Designing a nanobody against an archaeal UPF0147 family protein

The target is a UPF0147 family protein from Archaea: MRMEVEEVIDALNELGEDSSVPKNVKRKISEMINNLKSDKDLSLKVNKSLSDLDDISNDVNIPTFVRTQIWGVASMLEKLE

The starting binder is a nanobody, numbered sequentially along its chain: EVQLVESGGGLVQPGGSLRLSCAASGVTREVAVAGWFRQAPGKGREFVATHRSYKGRVRTNYADSVKGRFTISRDNAGNSVYLQMNSLRAEDTAVYYCLFMFWPSPNSLSLVNYWGQGTQVTVSS

Co-folded model of the target and the binder:
Amino acid sequence: MRMEVEEVIDALNELGEDSSVPKNVKRKISEMINNLKSDKDLSLKVNKSLSDLDDISNDVNIPTFVRTQIWGVASMLEKLE
Amino acid sequence: EVQLVESGGGLVQPGGSLRLSCAASGVTREVAVAGWFRQAPGKGREFVATHRSYKGRVRTNYADSVKGRFTISRDNAGNSVYLQMNSLRAEDTAVYYCLFMFWPSPNSLSLVNYWGQGTQVTVSS
């Protein structure tokens, strides 16, 4: 099975519904999903999303589980390219 | 079977340095993420540093409490991760755990996580 944008969106939706995820992170996830659903070039969407995930990774307050999920999504995005 | 072995922990005075190593065996696929976490007695596991690489692009992240003092790195083969810890403080005392995340197969849509058993770092005057 190949990595598709829809697989990344599904992973982001699941993460954004997790109660342990801080509100500001959930808001950023929603923005990322909207960007990934847009008509922009795939490469532009992927690079923007990777930048957003780096920003989230700088947040010192996110739980360990959330961090590993964010890194998982980043790795999925990298496989789209 | 993937196994992670940490080493390099020990007792050191404040201001001292230690270098932690974590060697992975049984890894036959690309390692996407390597990292270090720590846990002091009575506390939850705390993020320390990560190293992500993909096709030559490298990303590192650090907890604010260790920035400028700790450096994460990986060997060229990517099966070992290191944590250089300088200017150590009493609050750095913890069991340090390495984490590897990699694709279990070429067709996998999700990473698997492996944790080391931990190595004790004690900073005491």

Every structure and binding effect here is a computational prediction, not a measurement.

Trial 1. Is binding impaired by the binder swaps Arg59→Tyr and Trp103→Gln? Arg59, in the CDR2 loop, has no stable partner, while Trp103, in CDR3, rests against target Met3, Ser75, Met76 and Lys79.

Result: Yes, predicted binding is badly impaired, and the starting design remains the template. The variant cannot be placed reliably. Losing a large ring from a methionine-rich patch is a plausible cause, though the two swaps cannot be separated.

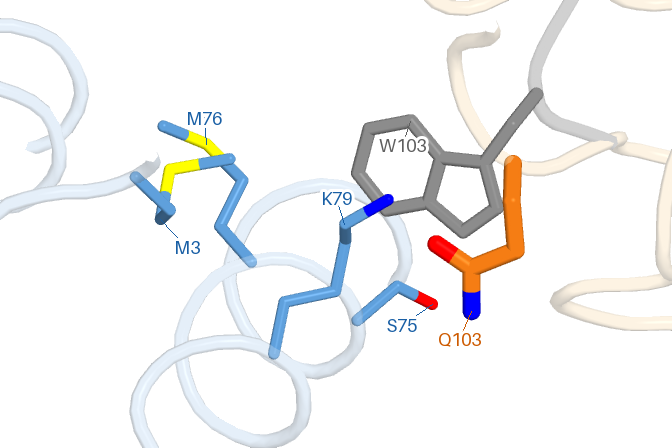
Trp103→Gln laid onto the earlier pose near target Met3, Ser75, Met76 and Lys79, with the old side chain gray, the new one orange and target residues blue. Dashes in these pictures mark polar contacts in a single prediction; the description keeps to bonds found in a majority of the models.

Trial 2. Would the Tyr54→Asn variant be a stronger or a weaker candidate? This CDR2 tyrosine lies against target Glu78 and Lys79.

Result: Much stronger, the prediction suggests, and it becomes the template. Asn54 touches the same residues. Binder Arg52 gives up a salt bridge to target Asp54 but settles against Ser75 and Glu78, and binder Lys55 gains a hydrogen bond to the backbone of target Glu81. A small, neutral side chain may let the loop sit better.

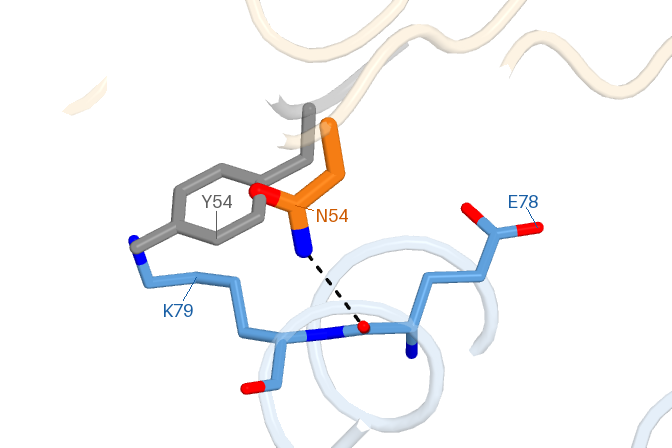
Tyr54→Asn beside target Glu78 and Lys79, with the old binder laid onto the new pose.

Trial 3. Suppose we swap in Arg52→Glu and Trp103→Val. Would that be an upgrade? Arg52, in CDR2, touches target Trp71, Ala74 and Ser75 and forms a salt bridge with Glu78. Trp103 now contacts target Met3 and Lys79.

Result: No, a large predicted downgrade, with no dependable binding arrangement. Glutamate would probably repel target Glu78, and valine covers far less surface than tryptophan. Either could be responsible.

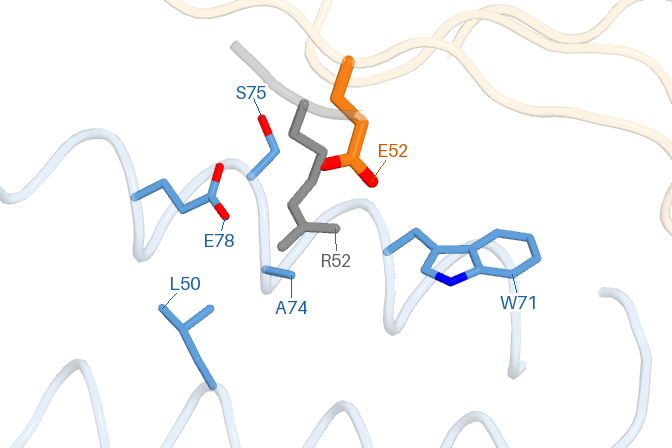
Arg52→Glu among target Leu50, Trp71, Ala74, Ser75 and Glu78.

Trial 4. Would you expect Thr50→Asp with Arg52→Glu to destabilise the complex? Both CDR2 residues lean on target Trp71, and Arg52 also pairs with Glu78.

Result: Yes, the modelled complex is strongly destabilised, and its geometry becomes uncertain. Adding negative charges beside an aromatic ring and a glutamate probably makes this surface costly to bury.

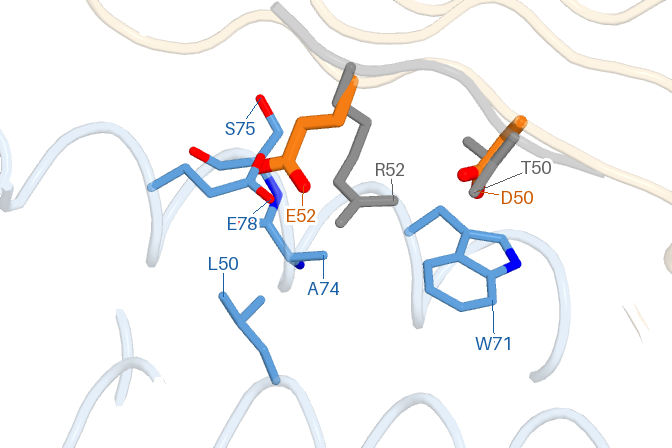
Thr50→Asp and Arg52→Glu laid onto the earlier pose near target Trp71 and Glu78.

Trial 5. Does binding survive Arg59→Pro and Asn113→Leu intact? In this template, Arg59 forms salt bridges with target Glu78 and Glu81, hydrogen bonds to Asn47 and touches Leu50. Asn113, in CDR3, only grazes target Thr68 and Gln69.

Result: No, it is predicted to weaken sharply. Leu113 meets target Thr68, but Pro59 engages nothing consistently. The lost charge pairs may outweigh the new contact, and proline could also distort the binder's backbone.

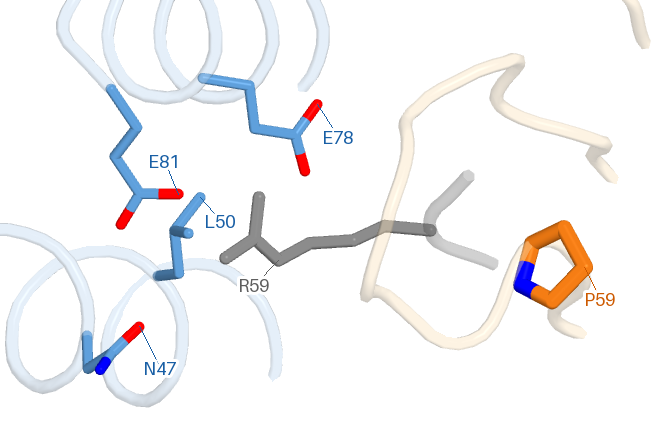
Arg59→Pro near target Asn47, Leu50, Glu78 and Glu81.

Trial 6. If the template acquired Arg52→Lys and Arg59→Gln, which way would binding move? Both arginines pair with target Glu78, and Arg59 also reaches Glu81.

Result: Far downward, by prediction, with no trustworthy placement on the target. Lysine keeps the charge but lacks arginine's flat, hydrogen-bonding tip, while glutamine drops the charge altogether. Which loss matters more is unresolved.

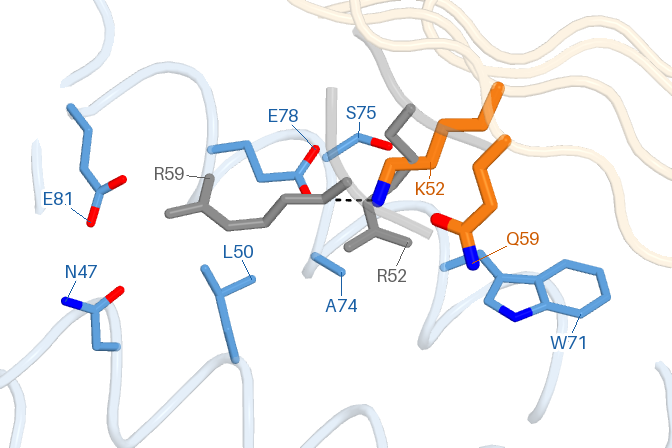
Arg52→Lys and Arg59→Gln near target Trp71, Ser75, Glu78 and Glu81.

Trial 7. Is binding impaired by Met101→Ile and Trp103→Phe? In CDR3, Met101 touches target Thr68 and Gly72, and Trp103 touches Met3 and Lys79.

Result: Not at all; predicted binding is enhanced, and this becomes the template. Ile101 stays on target Thr68, while Phe103 covers Ser75, Met76 and Lys79. In CDR1, binder Glu30 gains a salt bridge to target Lys79, and the backbone of binder Ala32 hydrogen bonds to Ser75. More compact hydrophobic side chains may fit this helix better, but the credit belongs to the pair.

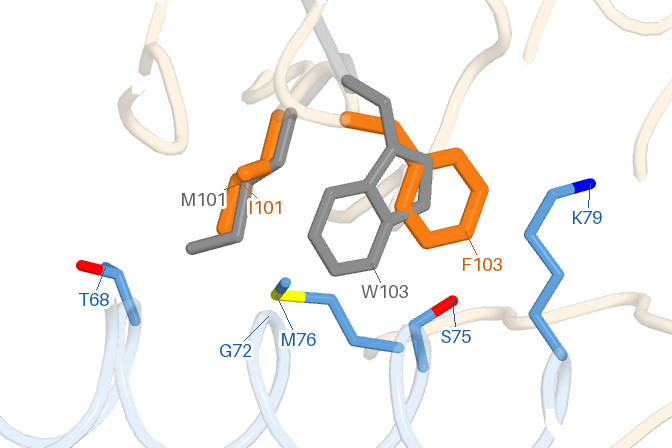
Met101→Ile and Trp103→Phe against target Thr68, Gly72, Ser75, Met76 and Lys79, with the old binder laid onto the new pose.

Trial 8. Would Phe103→Gly make a stronger or a weaker candidate? The ring spans target Ser75, Met76 and Lys79.

Result: Weaker, according to the prediction. Glycine makes no lasting contact, and binder Asn54 loses its hydrogen bonds to target Ser75. This lone swap suggests that the ring supplies useful packing and may also steady the neighbouring loop.

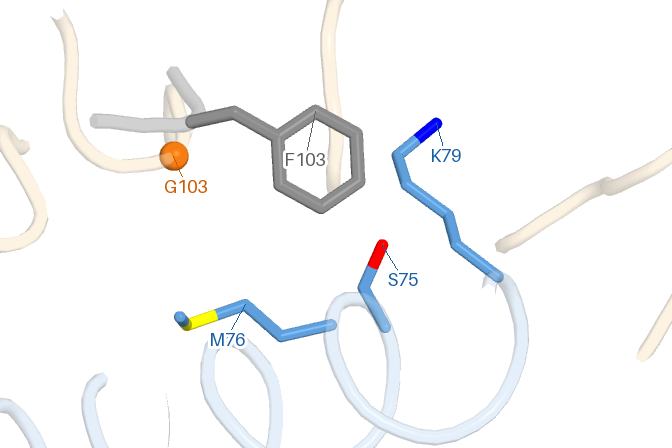
Phe103→Gly beside target Ser75, Met76 and Lys79.

Trial 9. Would swapping in Asn54→His and Leu111→Ser be an upgrade? Asn54 now hydrogen bonds to target Ser75 and Glu78 and touches Lys79. Leu111, in CDR3, sits against target Gly72 and Met76.

Result: No, a major downgrade in the model, and the binder shifts position. His54 keeps only the contact with target Lys79, and Ser111 disengages. Losing hydrogen bonds and hydrophobic cover together probably loosens both loops.

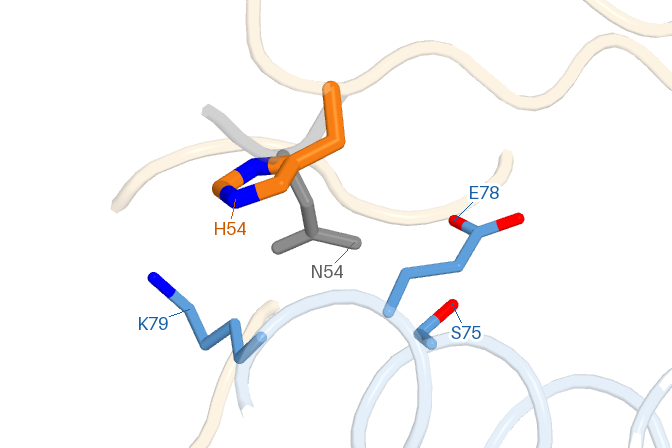
Asn54→His near target Ser75, Glu78 and Lys79.

Trial 10. Would you expect Asn54→Glu to destabilise the complex? The asparagine's hydrogen bond partners are target Ser75 and Glu78, with Lys79 alongside.

Result: Yes, the complex is predicted to be much less stable. Glu54 gains a salt bridge to target Lys79 but loses the hydrogen bonds, and binder Arg57 lets go of target Glu81. A longer, negative side chain beside Glu78 probably costs more than the new charge pair repays.

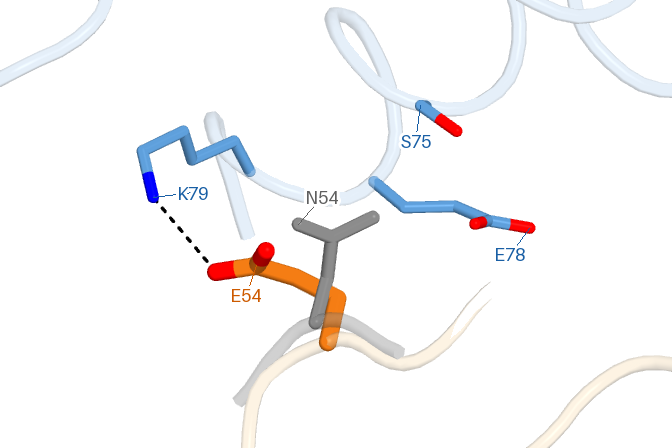
Asn54→Glu near target Ser75, Glu78 and Lys79.

Trial 11. Does binding come through Leu111→Asn intact? The leucine covers target Gly72 and Met76.

Result: No, predicted binding weakens greatly. Asn111 still touches target Gly72 but loses Met76, and some CDR2 hydrogen bonds disappear. Asparagine is close to leucine in size, so polarity is the likely problem: exposed helix backbone and a methionine suit a greasy partner.

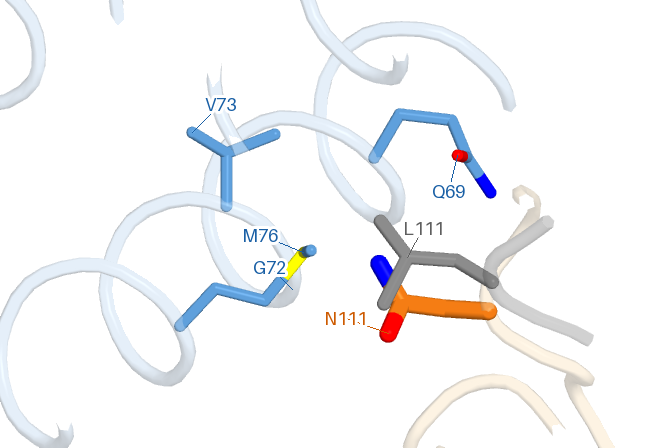
Leu111→Asn facing target Gln69, Gly72, Val73 and Met76.

Trial 12. If the template took on Ser110→Gly, where would binding go? This CDR3 serine hydrogen bonds to target Glu14.

Result: Downward, the model suggests. That bond disappears, as does the salt bridge between binder Arg59 and target Glu81. The hydroxyl probably tethers the loop to a second target helix, and glycine may add unhelpful flexibility.

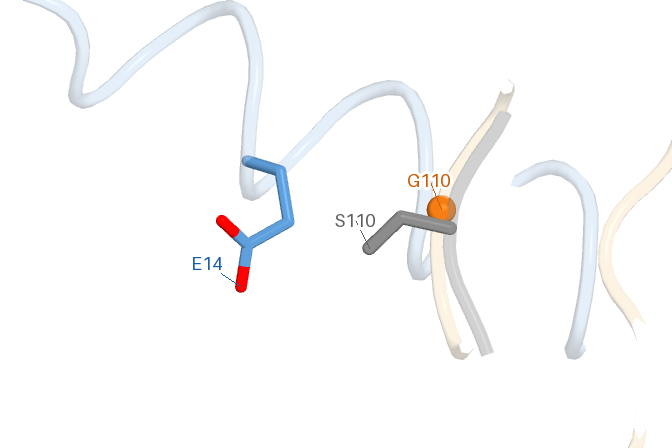
Ser110→Gly beside target Glu14.

Trial 13. Is binding impaired by Arg59→Phe and Ile101→Arg? Arg59 pairs with target Glu78 and Glu81, while Ile101 rests on Thr68.

Result: Yes, severely in the prediction, which finds no convincing way to seat the binder. One swap removes a charge from an acidic patch, and the other puts a bulky charge against an uncharged stretch of helix. Either mismatch could explain it.

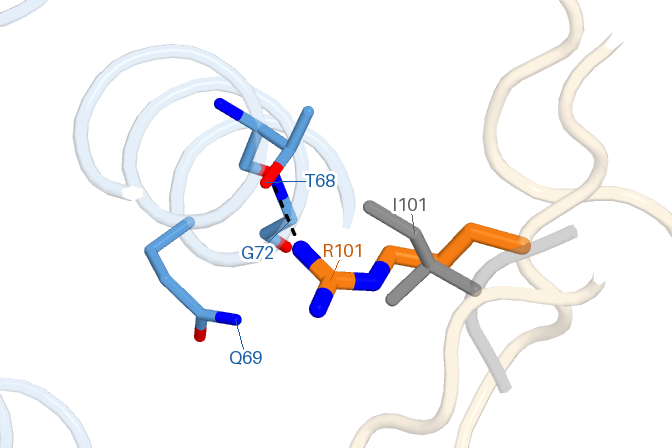
Ile101→Arg near target Thr68, Gln69 and Gly72.

Trial 14. Is the Lys55→Arg variant a stronger or a weaker candidate? This CDR2 lysine hydrogen bonds to the backbone of target Lys79 and Glu81, at the end of the chain.

Result: Neither; the two are predicted to be about equivalent, and the template stays. Arg55 keeps the bond to target Glu81 but not Lys79. Either long, positive side chain seems adequate. Binder Asn54 also loses its bonds to target Ser75, which suggests those are not essential by themselves.

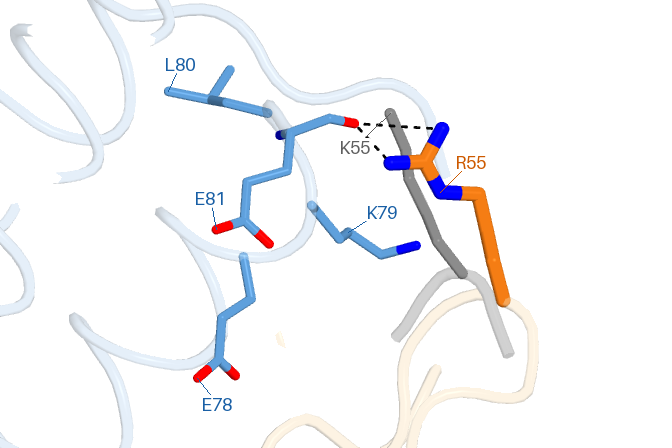
Lys55→Arg near target Glu78, Lys79, Leu80 and Glu81.

Trial 15. Suppose we introduce Asn54→Asp and Phe103→Gly. Is that an upgrade? Asn54 hydrogen bonds to target Ser75 and Glu78, and Phe103 covers Ser75, Met76 and Lys79.

Result: No, a steep predicted downgrade. Asp54 forms a salt bridge with target Lys79 in place of the hydrogen bonds, and Gly103 holds nothing. The drop exceeds that of Phe103→Gly alone, suggesting that even an acid of asparagine's size is unwelcome beside target Glu78.

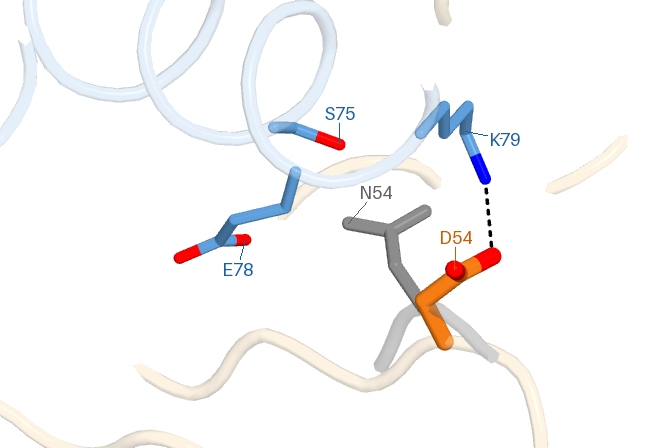
Asn54→Asp near target Ser75, Glu78 and Lys79.

Trial 16. Would you expect Thr50→Phe and Arg57→Ile to destabilise the complex? Thr50 touches target Trp71, and Arg57, also in CDR2, forms a salt bridge with Glu81.

Result: Yes, computed stability falls a long way. Phe50 reaches target Thr68 as well as Trp71, but Ile57 finds no partner. The missing salt bridge, crowding by the new ring, or both may be to blame.

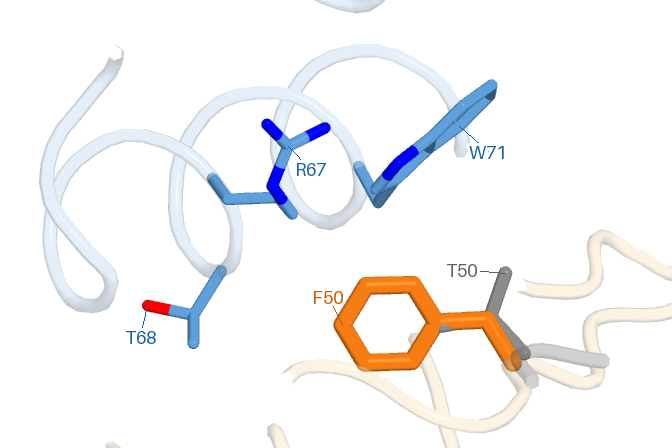
Thr50→Phe against target Arg67, Thr68 and Trp71.

Trial 17. Does binding survive Ala32→Tyr and Arg57→Lys intact? Ala32 hydrogen bonds through its backbone to target Ser75, and Arg57 pairs with Glu81.

Result: No, it weakens in the model. Tyr32 keeps the backbone bond and spreads over target Met3, Ser75, Met76 and Lys79, but Lys57 fails to hold Glu81. Arginine's reach may matter here, or the tyrosine may intrude on the patch that binder Phe103 already occupies.

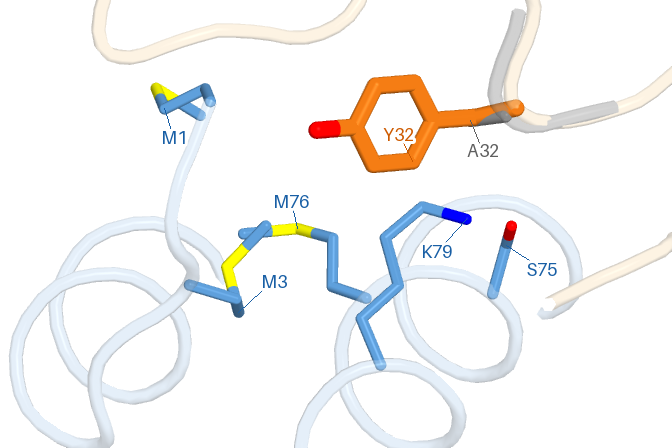
Ala32→Tyr near target Met1, Met3, Ser75, Met76 and Lys79.

Trial 18. If the template gained Lys55→Tyr and Ile101→Ser, which direction would binding move? Lys55 bonds to the backbone of target Lys79 and Glu81, and Ile101 contacts Thr68.

Result: Sharply downward, as predicted for this pair. Tyr55 holds target Lys79 but not Glu81, Ser101 falls out of contact, and binder Phe47 leaves target Trp71. Less positive charge at the acidic chain end and less hydrophobic bulk at Thr68 could both contribute.

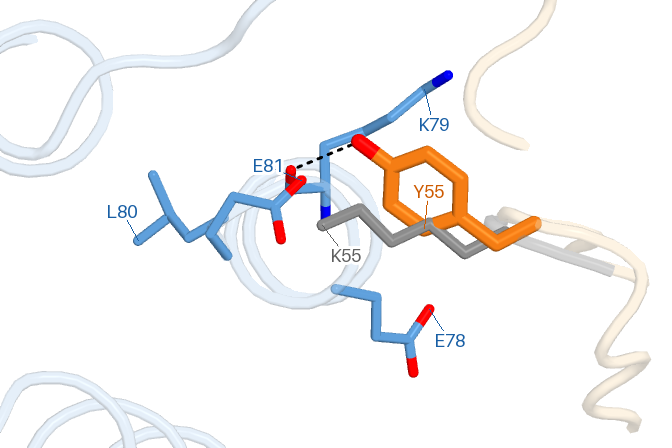
Lys55→Tyr near target Glu78, Lys79, Leu80 and Glu81.

The best design overall comes from trial 7 and carries Tyr54→Asn, Met101→Ile and Trp103→Phe. It is predicted to bind far better than the starting nanobody, with a confidently modelled interface: EVQLVESGGGLVQPGGSLRLSCAASGVTREVAVAGWFRQAPGKGREFVATHRSNKGRVRTNYADSVKGRFTISRDNAGNSVYLQMNSLRAEDTAVYYCLFIFFPSPNSLSLVNYWGQGTQVTVSS

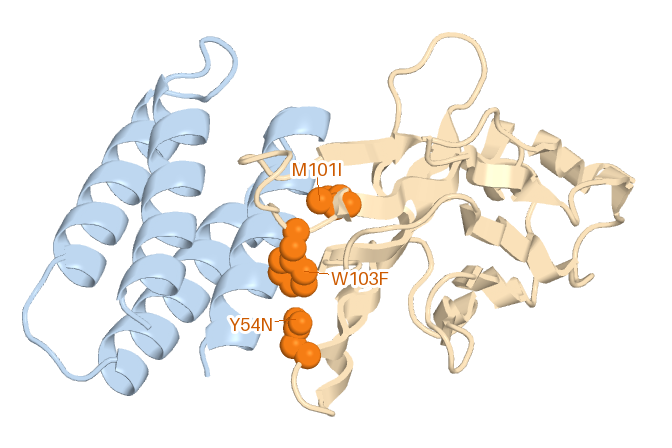
The whole final complex, with the target pale blue, the binder pale orange and the side chains that differ from the start as orange spheres.

The predictions favor a binder that covers the target's last helix with hydrophobic side chains and meets its acidic end with positive ones. Target Thr64, Thr68 and Trp71 are covered by binder Val33, Phe37, Phe47, Thr50, Leu99, Ile101 and Trp115, most of them never varied. Further along, around target Gly72, Ser75 and Met76, single swaps support leucine at binder position 111 and an aromatic ring at 103. Binder Ser110 adds a useful hydrogen bond to target Glu14.

At target Glu78 and Glu81, the predictions favor keeping binder arginines 52, 57 and 59, although these were only changed alongside other swaps. Position 55 accepts lysine or arginine, and position 54 does best with small, neutral asparagine.

The changes to avoid are acids near target Glu78, polar or tiny replacements for the hydrophobic CDR3 residues, and extra contacts that come with the loss of an existing salt bridge to the target's acidic end.